Interviewer: What is the target, and where does the binder sit?

Designer: The target is a Tat pathway signal protein from Brevundimonas. The binder, a nanobody, is modelled against a strand near the end of the target's chain, a proline-containing loop and the helix that follows that loop. Nothing here is measured: structures and outcomes alike are a model's predictions.

Interviewer: Here is the target sequence: MTGGSGGGGGGARQTYIQIGTSTANFSRAGGRRGVLTVETGLDVADTDLHARALQSAPRLRAAYNTVITRVAAGLRGDSPPDVERLARELQAATDQALGRAGARFLLGTVMAF

And the starting nanobody: QVQLVESGGGLVQAGGSLRLSCAASGSIDRIYAMGWYRQAPGKQRELVATINSGGITKYADSVKGRFTISRDNAKNTVYLQMNSLKPEDTAVYYCRHLIRQRGGWALYWGQGTQVTVSS

Predicted structure:
Amino acid sequence: MTGGSGGGGGGARQTYIQIGTSTANFSRAGGRRGVLTVETGLDVADTDLHARALQSAPRLRAAYNTVITRVAAGLRGDSPPDVERLARELQAATDQALGRAGARFLLGTVMAF
Amino acid sequence: QVQLVESGGGLVQAGGSLRLSCAASGSIDRIYAMGWYRQAPGKQRELVATINSGGITKYADSVKGRFTISRDNAKNTVYLQMNSLKPEDTAVYYCRHLIRQRGGWALYWGQGTQVTVSS
């Protein structure tokens, strides 16, 4: 992922996994539709967990979509959400989907327009 | 759109100092928050320092007392002054900003600048 667009793991084993972009609609002021877009990825140093994360990518995307849909439902007007809370919730969804800690969730570009 | 460009990295001896800059360019109404993160080879990306719109700063324990985050609103630029550098500070440093733009907001990352501290 582009947690800073940079892929980790240069000359060594690639530890970065791009999970993908999740989107959700929200209501803007005046009833207009906005779209929350979140780029998601992982950095996983442990080799066994890295393999599990790759195999679990569809499940991870689904879990992230659930979190991001709920966050979008709580957005008001043009104010951004608490980005650190969003990152923490996505980290928690990662750990739950993988059944253990150790995969670092990387919050990439986030947009709400 | 908005681009964030880091600069000021380089090679420095242990005990030395560097000052990183992150300039934001593009259509910017306001910058809500700014921060610096770093990632060493084989390690996970970690928070280094943040500064919000009210001037409140936060630092990782490993850099407290040695690093200082500051901002120059006229230049849309955030700085990280790094003193008493250690080999453990070797990493790619990234800036991240939460930016208000016409029509909404976005969180952007820079592309990174390498800092190498030799013993």

Numbering runs sequentially along each chain, with no antibody scheme. What happens when the binder changes arginine 96 to tyrosine and leucine 107 to glycine, both in CDR3?

Designer: The modelled interface deteriorates relative to the start. Arg96 forms a salt bridge with target Glu84, whereas uncharged tyrosine finds no lasting partner. Glycine keeps the backbone hydrogen bond to target Val110 but lacks leucine's side chain to rest against it. The binder also shifts. Either loss could matter, and the start remains the best design so far.

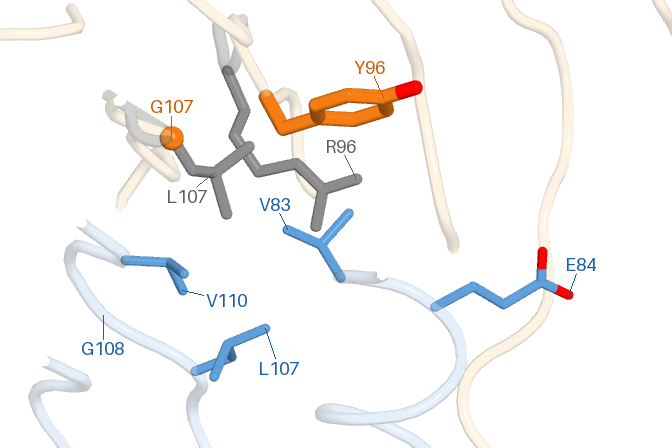
Leucine 107 to glycine and arginine 96 to tyrosine near target Glu84 and Val110, with old side chains gray, new ones orange and target residues blue. Each close-up shows one of several predicted models, with close polar atoms joined by dashes; the text goes by what most predictions agree on, which may be fewer bonds.

Interviewer: What about the binder's leucine 107 to lysine, alone?

Designer: It comes out far behind in the prediction. Where leucine lies against target Val110 and bonds to its backbone, the lysine variant cannot be placed reliably. A charge is probably unwelcome on that nonpolar surface.

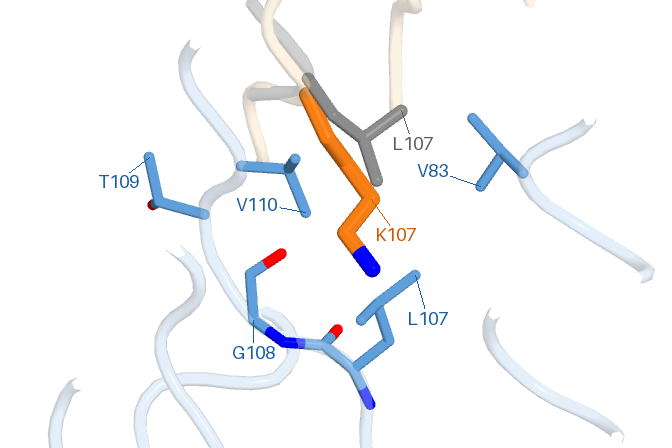
Leucine 107 to lysine, overlaid on the earlier design's pose, near target Val83, Leu107 and Val110.

Interviewer: And aspartate 29 to serine in CDR1, with isoleucine 56 to serine in CDR2?

Designer: The modelled interface improves, and both substitutions are carried forward. Neither position holds a steady target contact, before or after. Elsewhere, binder Leu98 moves from target Pro80 to Pro81, while binder Arg100 and Trp105 gain hydrogen bonds to the backbone of target Gly77. The benefit may be indirect, and neither serine can be credited alone.

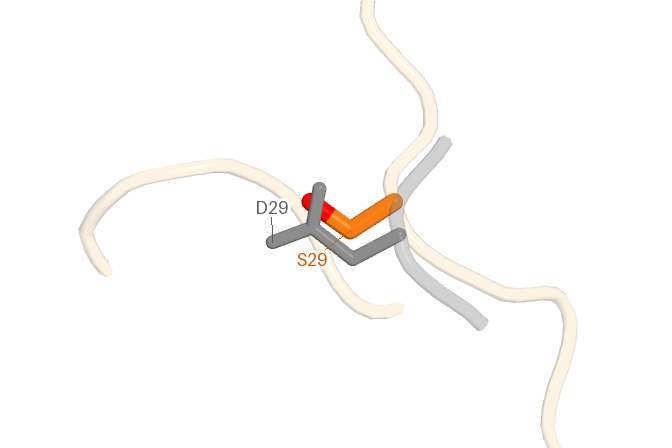
Aspartate 29 to serine, with no target residue close enough to draw.

Interviewer: Suppose tyrosine 32 to leucine in CDR1 comes with glutamine 101 to histidine and tryptophan 105 to serine in CDR3?

Designer: That is predicted to diminish binding sharply. Positions 32 and 101 still meet target Pro80 and Phe113, respectively. Ser105 keeps contact with target Pro80 and the backbone bond to Ala112, but loses tryptophan's hydrogen bonds to Gly77 and Ser79 and its fit against Ser79 and Pro81. Losing the broad ring is a plausible cause, though this variant doesn't isolate it.

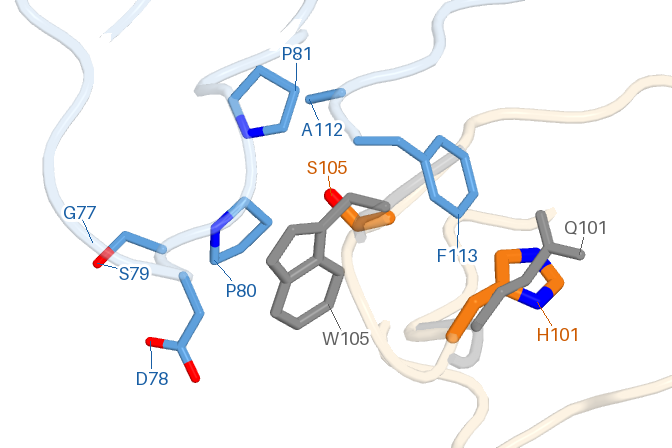
Tryptophan 105 to serine and glutamine 101 to histidine beside target Gly77 through Pro81, Ala112 and Phe113.

Interviewer: How does tyrosine 32 to leucine fare with glutamine 101 to glycine and leucine 107 to tyrosine?

Designer: In the prediction it falls far behind the best design so far. Binder residue 32 lets go of target Pro80, and Gly101 only grazes target Phe113. Tyr107 trades contact with the target's own Leu107 for Pro80 and adds a hydrogen bond to Pro81's backbone. Those additions apparently don't offset the losses.

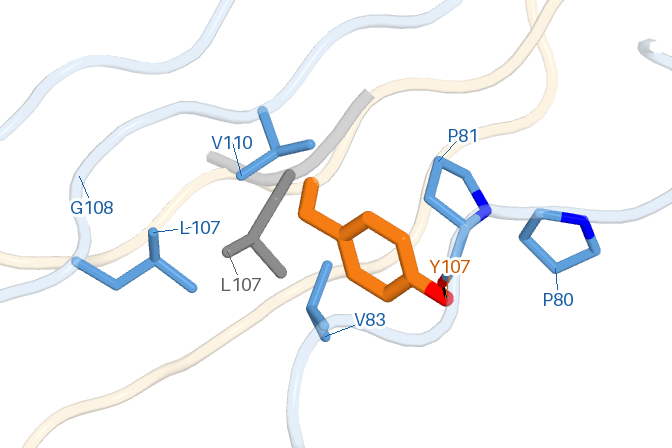
Leucine 107 to tyrosine near target Pro80, Pro81, Val83 and Val110.

Interviewer: What does tryptophan 105 to methionine do by itself?

Designer: The modelled interface deteriorates severely, leaving no trustworthy placement of the binder. Trp105 links the target's proline loop to Ala112 on the strand. Methionine is hydrophobic too, but has neither a flat ring to lay against prolines nor a side-chain hydrogen bond donor, which suggests that greasiness alone is insufficient.

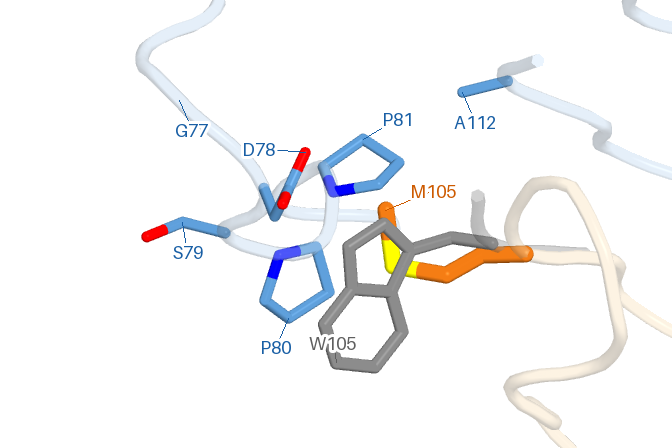
Tryptophan 105 to methionine beside target Gly77 through Pro81 and Ala112.

Interviewer: Staying in CDR3, what of leucine 98 to tyrosine, glycine 103 to valine and alanine 106 to serine?

Designer: Together they are predicted to diminish binding greatly. Beforehand, Leu98 touches target Pro81, Gly103's backbone bonds to target Arg28, and Ala106 meets target Phe113. Afterwards the binder's position is too uncertain to read contacts. Added bulk or lost loop flexibility might be responsible.

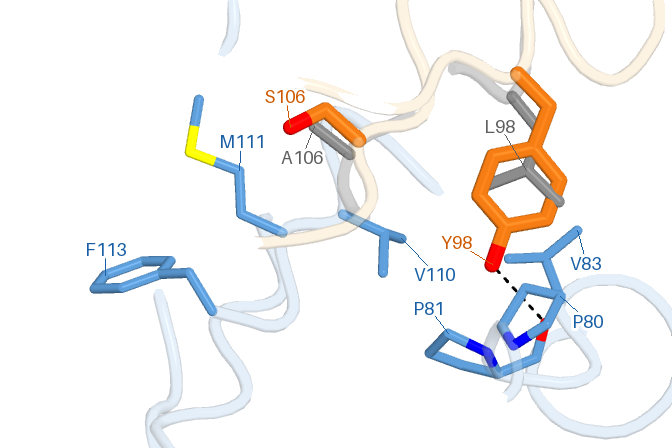
Leucine 98 to tyrosine and alanine 106 to serine near target Pro80, Pro81, Met111 and Phe113.

Interviewer: And alanine 33 to glutamate in CDR1, with isoleucine 99 to leucine in CDR3?

Designer: This pair comes out behind in the prediction and is not kept. Neither position engages the target consistently in either form. Binder Leu98 slips from target Pro81 to Pro80, but the contacts offer no clear explanation.

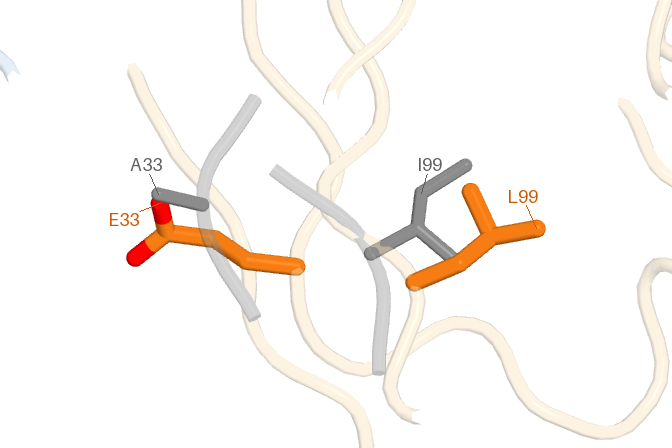
Alanine 33 to glutamate and isoleucine 99 to leucine, with no target residue near enough to show.

Interviewer: What follows from arginine 96 to lysine with leucine 107 to aspartate?

Designer: A large deterioration of the modelled interface. Lysine keeps the positive charge but loses the salt bridge to target Glu84, bonding to the backbone of target Gly108 instead. Asp107 adds a hydrogen bond to target Val110 yet gives up target Val83 and Leu107, and the binder shifts. Charge again seems ill suited to that patch, although the lost bridge may contribute.

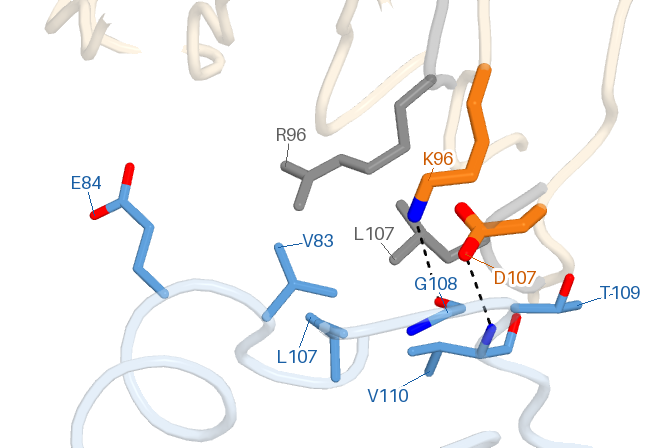
Leucine 107 to aspartate and arginine 96 to lysine near target Val83, Glu84, Gly108 and Val110.

Interviewer: How about arginine 30 to phenylalanine in CDR1?

Designer: It is predicted to boost binding, and joins the two serines in the best design so far. An aromatic ring replaces a flexible, charged side chain, but neither has a persistent target contact. The gain belongs to this substitution, though the contacts don't explain it.

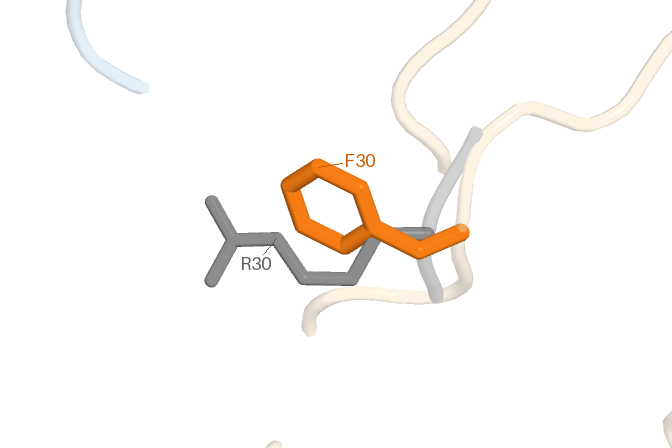
Arginine 30 to phenylalanine, with no target residue within drawing range.

Interviewer: What if glycine 54 to aspartate in CDR2 accompanies leucine 98 to tyrosine and leucine 107 to tyrosine?

Designer: The prediction puts that variant far behind. Position 54 stays out of steady contact, and residue 98 moves from target Pro81 to Pro80. Tyr107 reaches target Pro81 but leaves target Leu107. Binder Arg96 loses its salt bridge, and binder Gln39 its hydrogen bond to target Asp43. The larger rings may disturb the surrounding fit.

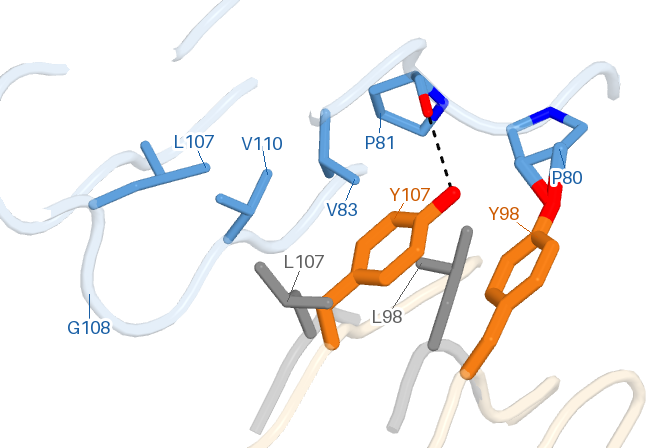
Leucine 107 to tyrosine and leucine 98 to tyrosine near target Pro80, Pro81, Val83 and Val110.

Interviewer: And tyrosine 32 to histidine, with arginine 102 to serine in CDR3?

Designer: The modelled interface deteriorates. Histidine still rests on target Pro80, and serine, like arginine, merely brushes target Phe113. However, binder Arg100 and Trp105 lose their hydrogen bonds to target Gly77, with Trp105 gaining one to Asp78, and binder Tyr108 leaves target Thr109. The cost may lie in that rearrangement.

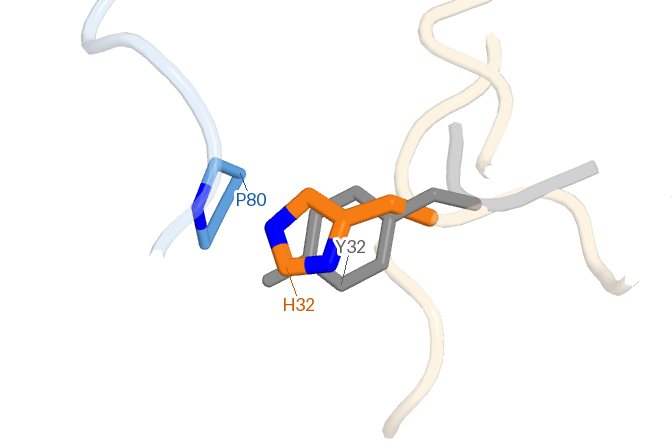
Tyrosine 32 to histidine beside target Pro80.

Interviewer: How do leucine 98 to isoleucine and alanine 106 to leucine fare?

Designer: They are expected to diminish binding substantially. Residue 98 exchanges target Pro81 for Pro80. Ala106 touches target Met111 and Phe113, while the bigger leucine keeps only Met111. The binder shifts, breaking Gln39's bond to target Asp43. Both substitutions stay hydrophobic, so shape is the likelier problem.

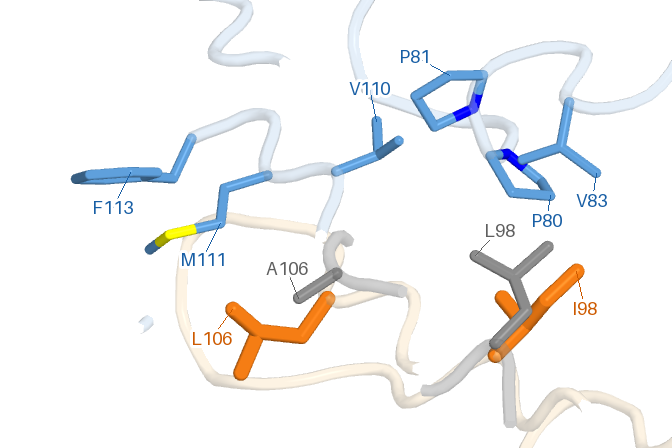
Alanine 106 to leucine and leucine 98 to isoleucine near target Pro80, Pro81, Met111 and Phe113.

Interviewer: What about arginine 96 to leucine with leucine 98 to arginine?

Designer: The swap lands far behind in the prediction. Leu96 cannot form the salt bridge to target Glu84, and Arg98 doesn't take it over, lying against target Pro80 instead of Pro81. The binder shifts and loses framework contacts with target Asp43 and Arg104. Net charge is unchanged, so its placement appears to matter.

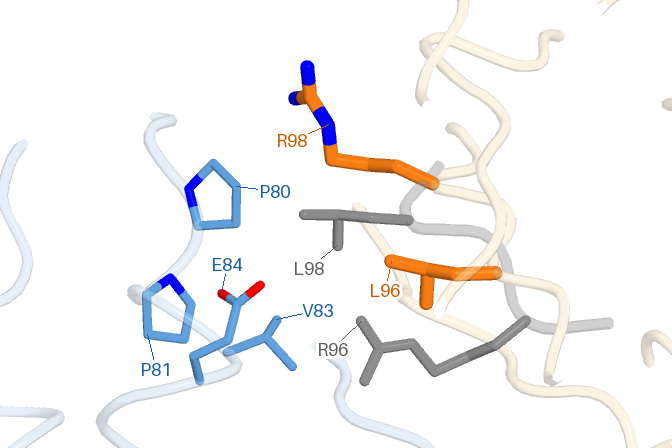
Leucine 98 to arginine and arginine 96 to leucine near target Pro80, Pro81 and Glu84.

Interviewer: And glycine 103 to tryptophan, leucine 107 to phenylalanine and tyrosine 108 to glutamine, all in CDR3?

Designer: Here the modelled interface deteriorates greatly. Trp103 makes a backbone hydrogen bond to target Arg28, which glycine only skims, and Phe107 retains leucine's partners. But Gln108 scarcely reaches target Thr109, where tyrosine sits snugly, and binder Gln101 and Ala106 lose target Phe113. Looser packing along the strand could explain it, with no single substitution isolated.

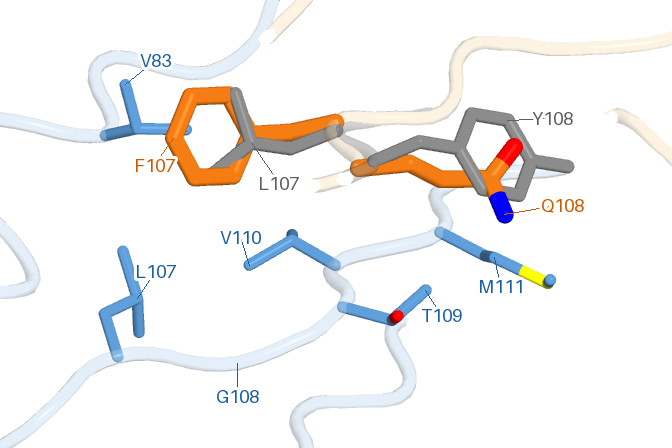
Leucine 107 to phenylalanine and tyrosine 108 to glutamine near target Val83 and Leu107 through Met111.

Interviewer: What happens with isoleucine 31 to valine in CDR1, plus alanine 33 to glutamate and isoleucine 99 to leucine?

Designer: This variant comes out ahead in the prediction, and all three substitutions are kept. None of these positions contacts the target steadily, before or after, and binder Ala106 loses target Met111 and Phe113, so contacts don't account for the gain. Glu33 and Leu99 fall behind as a pair earlier, but both Val31 and Phe30 are now present, so valine cannot take sole credit.

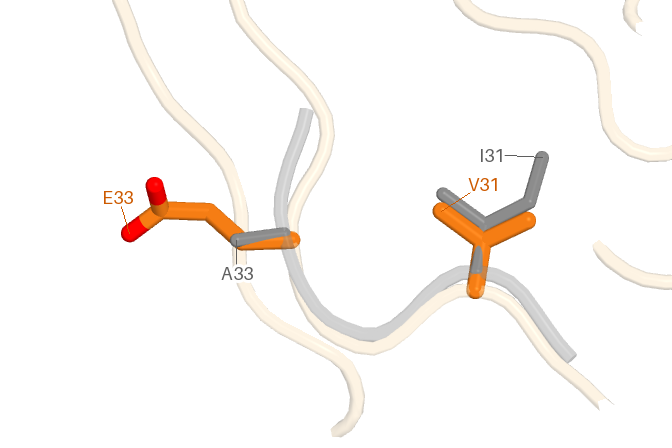
Alanine 33 to glutamate and isoleucine 31 to valine, with no target residue close enough to appear.

Interviewer: Which design is best overall?

Designer: That one, far ahead of the start in the prediction and with a confidently modelled interface. It carries Ser29, Phe30, Val31, Glu33, Ser56 and Leu99.

Its sequence is: QVQLVESGGGLVQAGGSLRLSCAASGSISFVYEMGWYRQAPGKQRELVATINSGGSTKYADSVKGRFTISRDNAKNTVYLQMNSLKPEDTAVYYCRHLLRQRGGWALYWGQGTQVTVSS

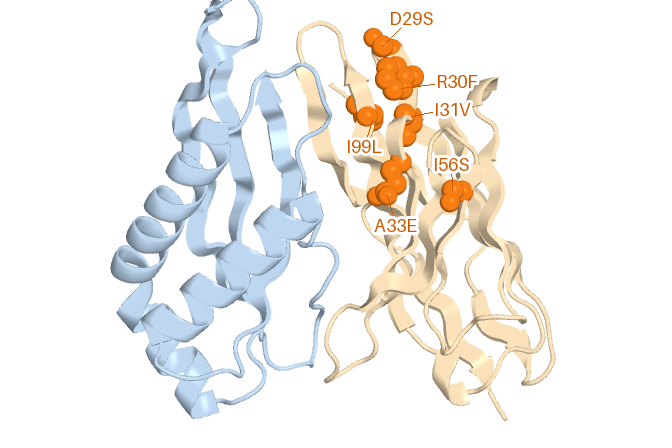
The whole final complex, with the target pale blue, the binder pale orange and side chains that differ from the start as orange spheres.

Interviewer: So what does this target want from a binder?

Designer: The predictions favor a CDR3 whose backbone pairs with target Val110 and Ala112, with tryptophan at 105 covering the proline loop and leucine at 107 against target Val83, Leu107 and Val110. Single substitutions support those two choices. Combined variants also point to arginine at 96 for target Glu84, leucine at 98 and tyrosine at 32 for the prolines, glutamine at 101 for target Phe113, and tyrosine at 108 for target Thr109. The binder's framework adds contacts through Gln39, Gln44 and Trp109.

They disfavor charge at binder position 107, smaller side chains at 105, and combinations that add bulk to the contacting face of CDR3 or break the salt bridge. Every predicted gain comes from positions without steady target contacts, mostly in CDR1, while the contacting residues stay unsubstituted.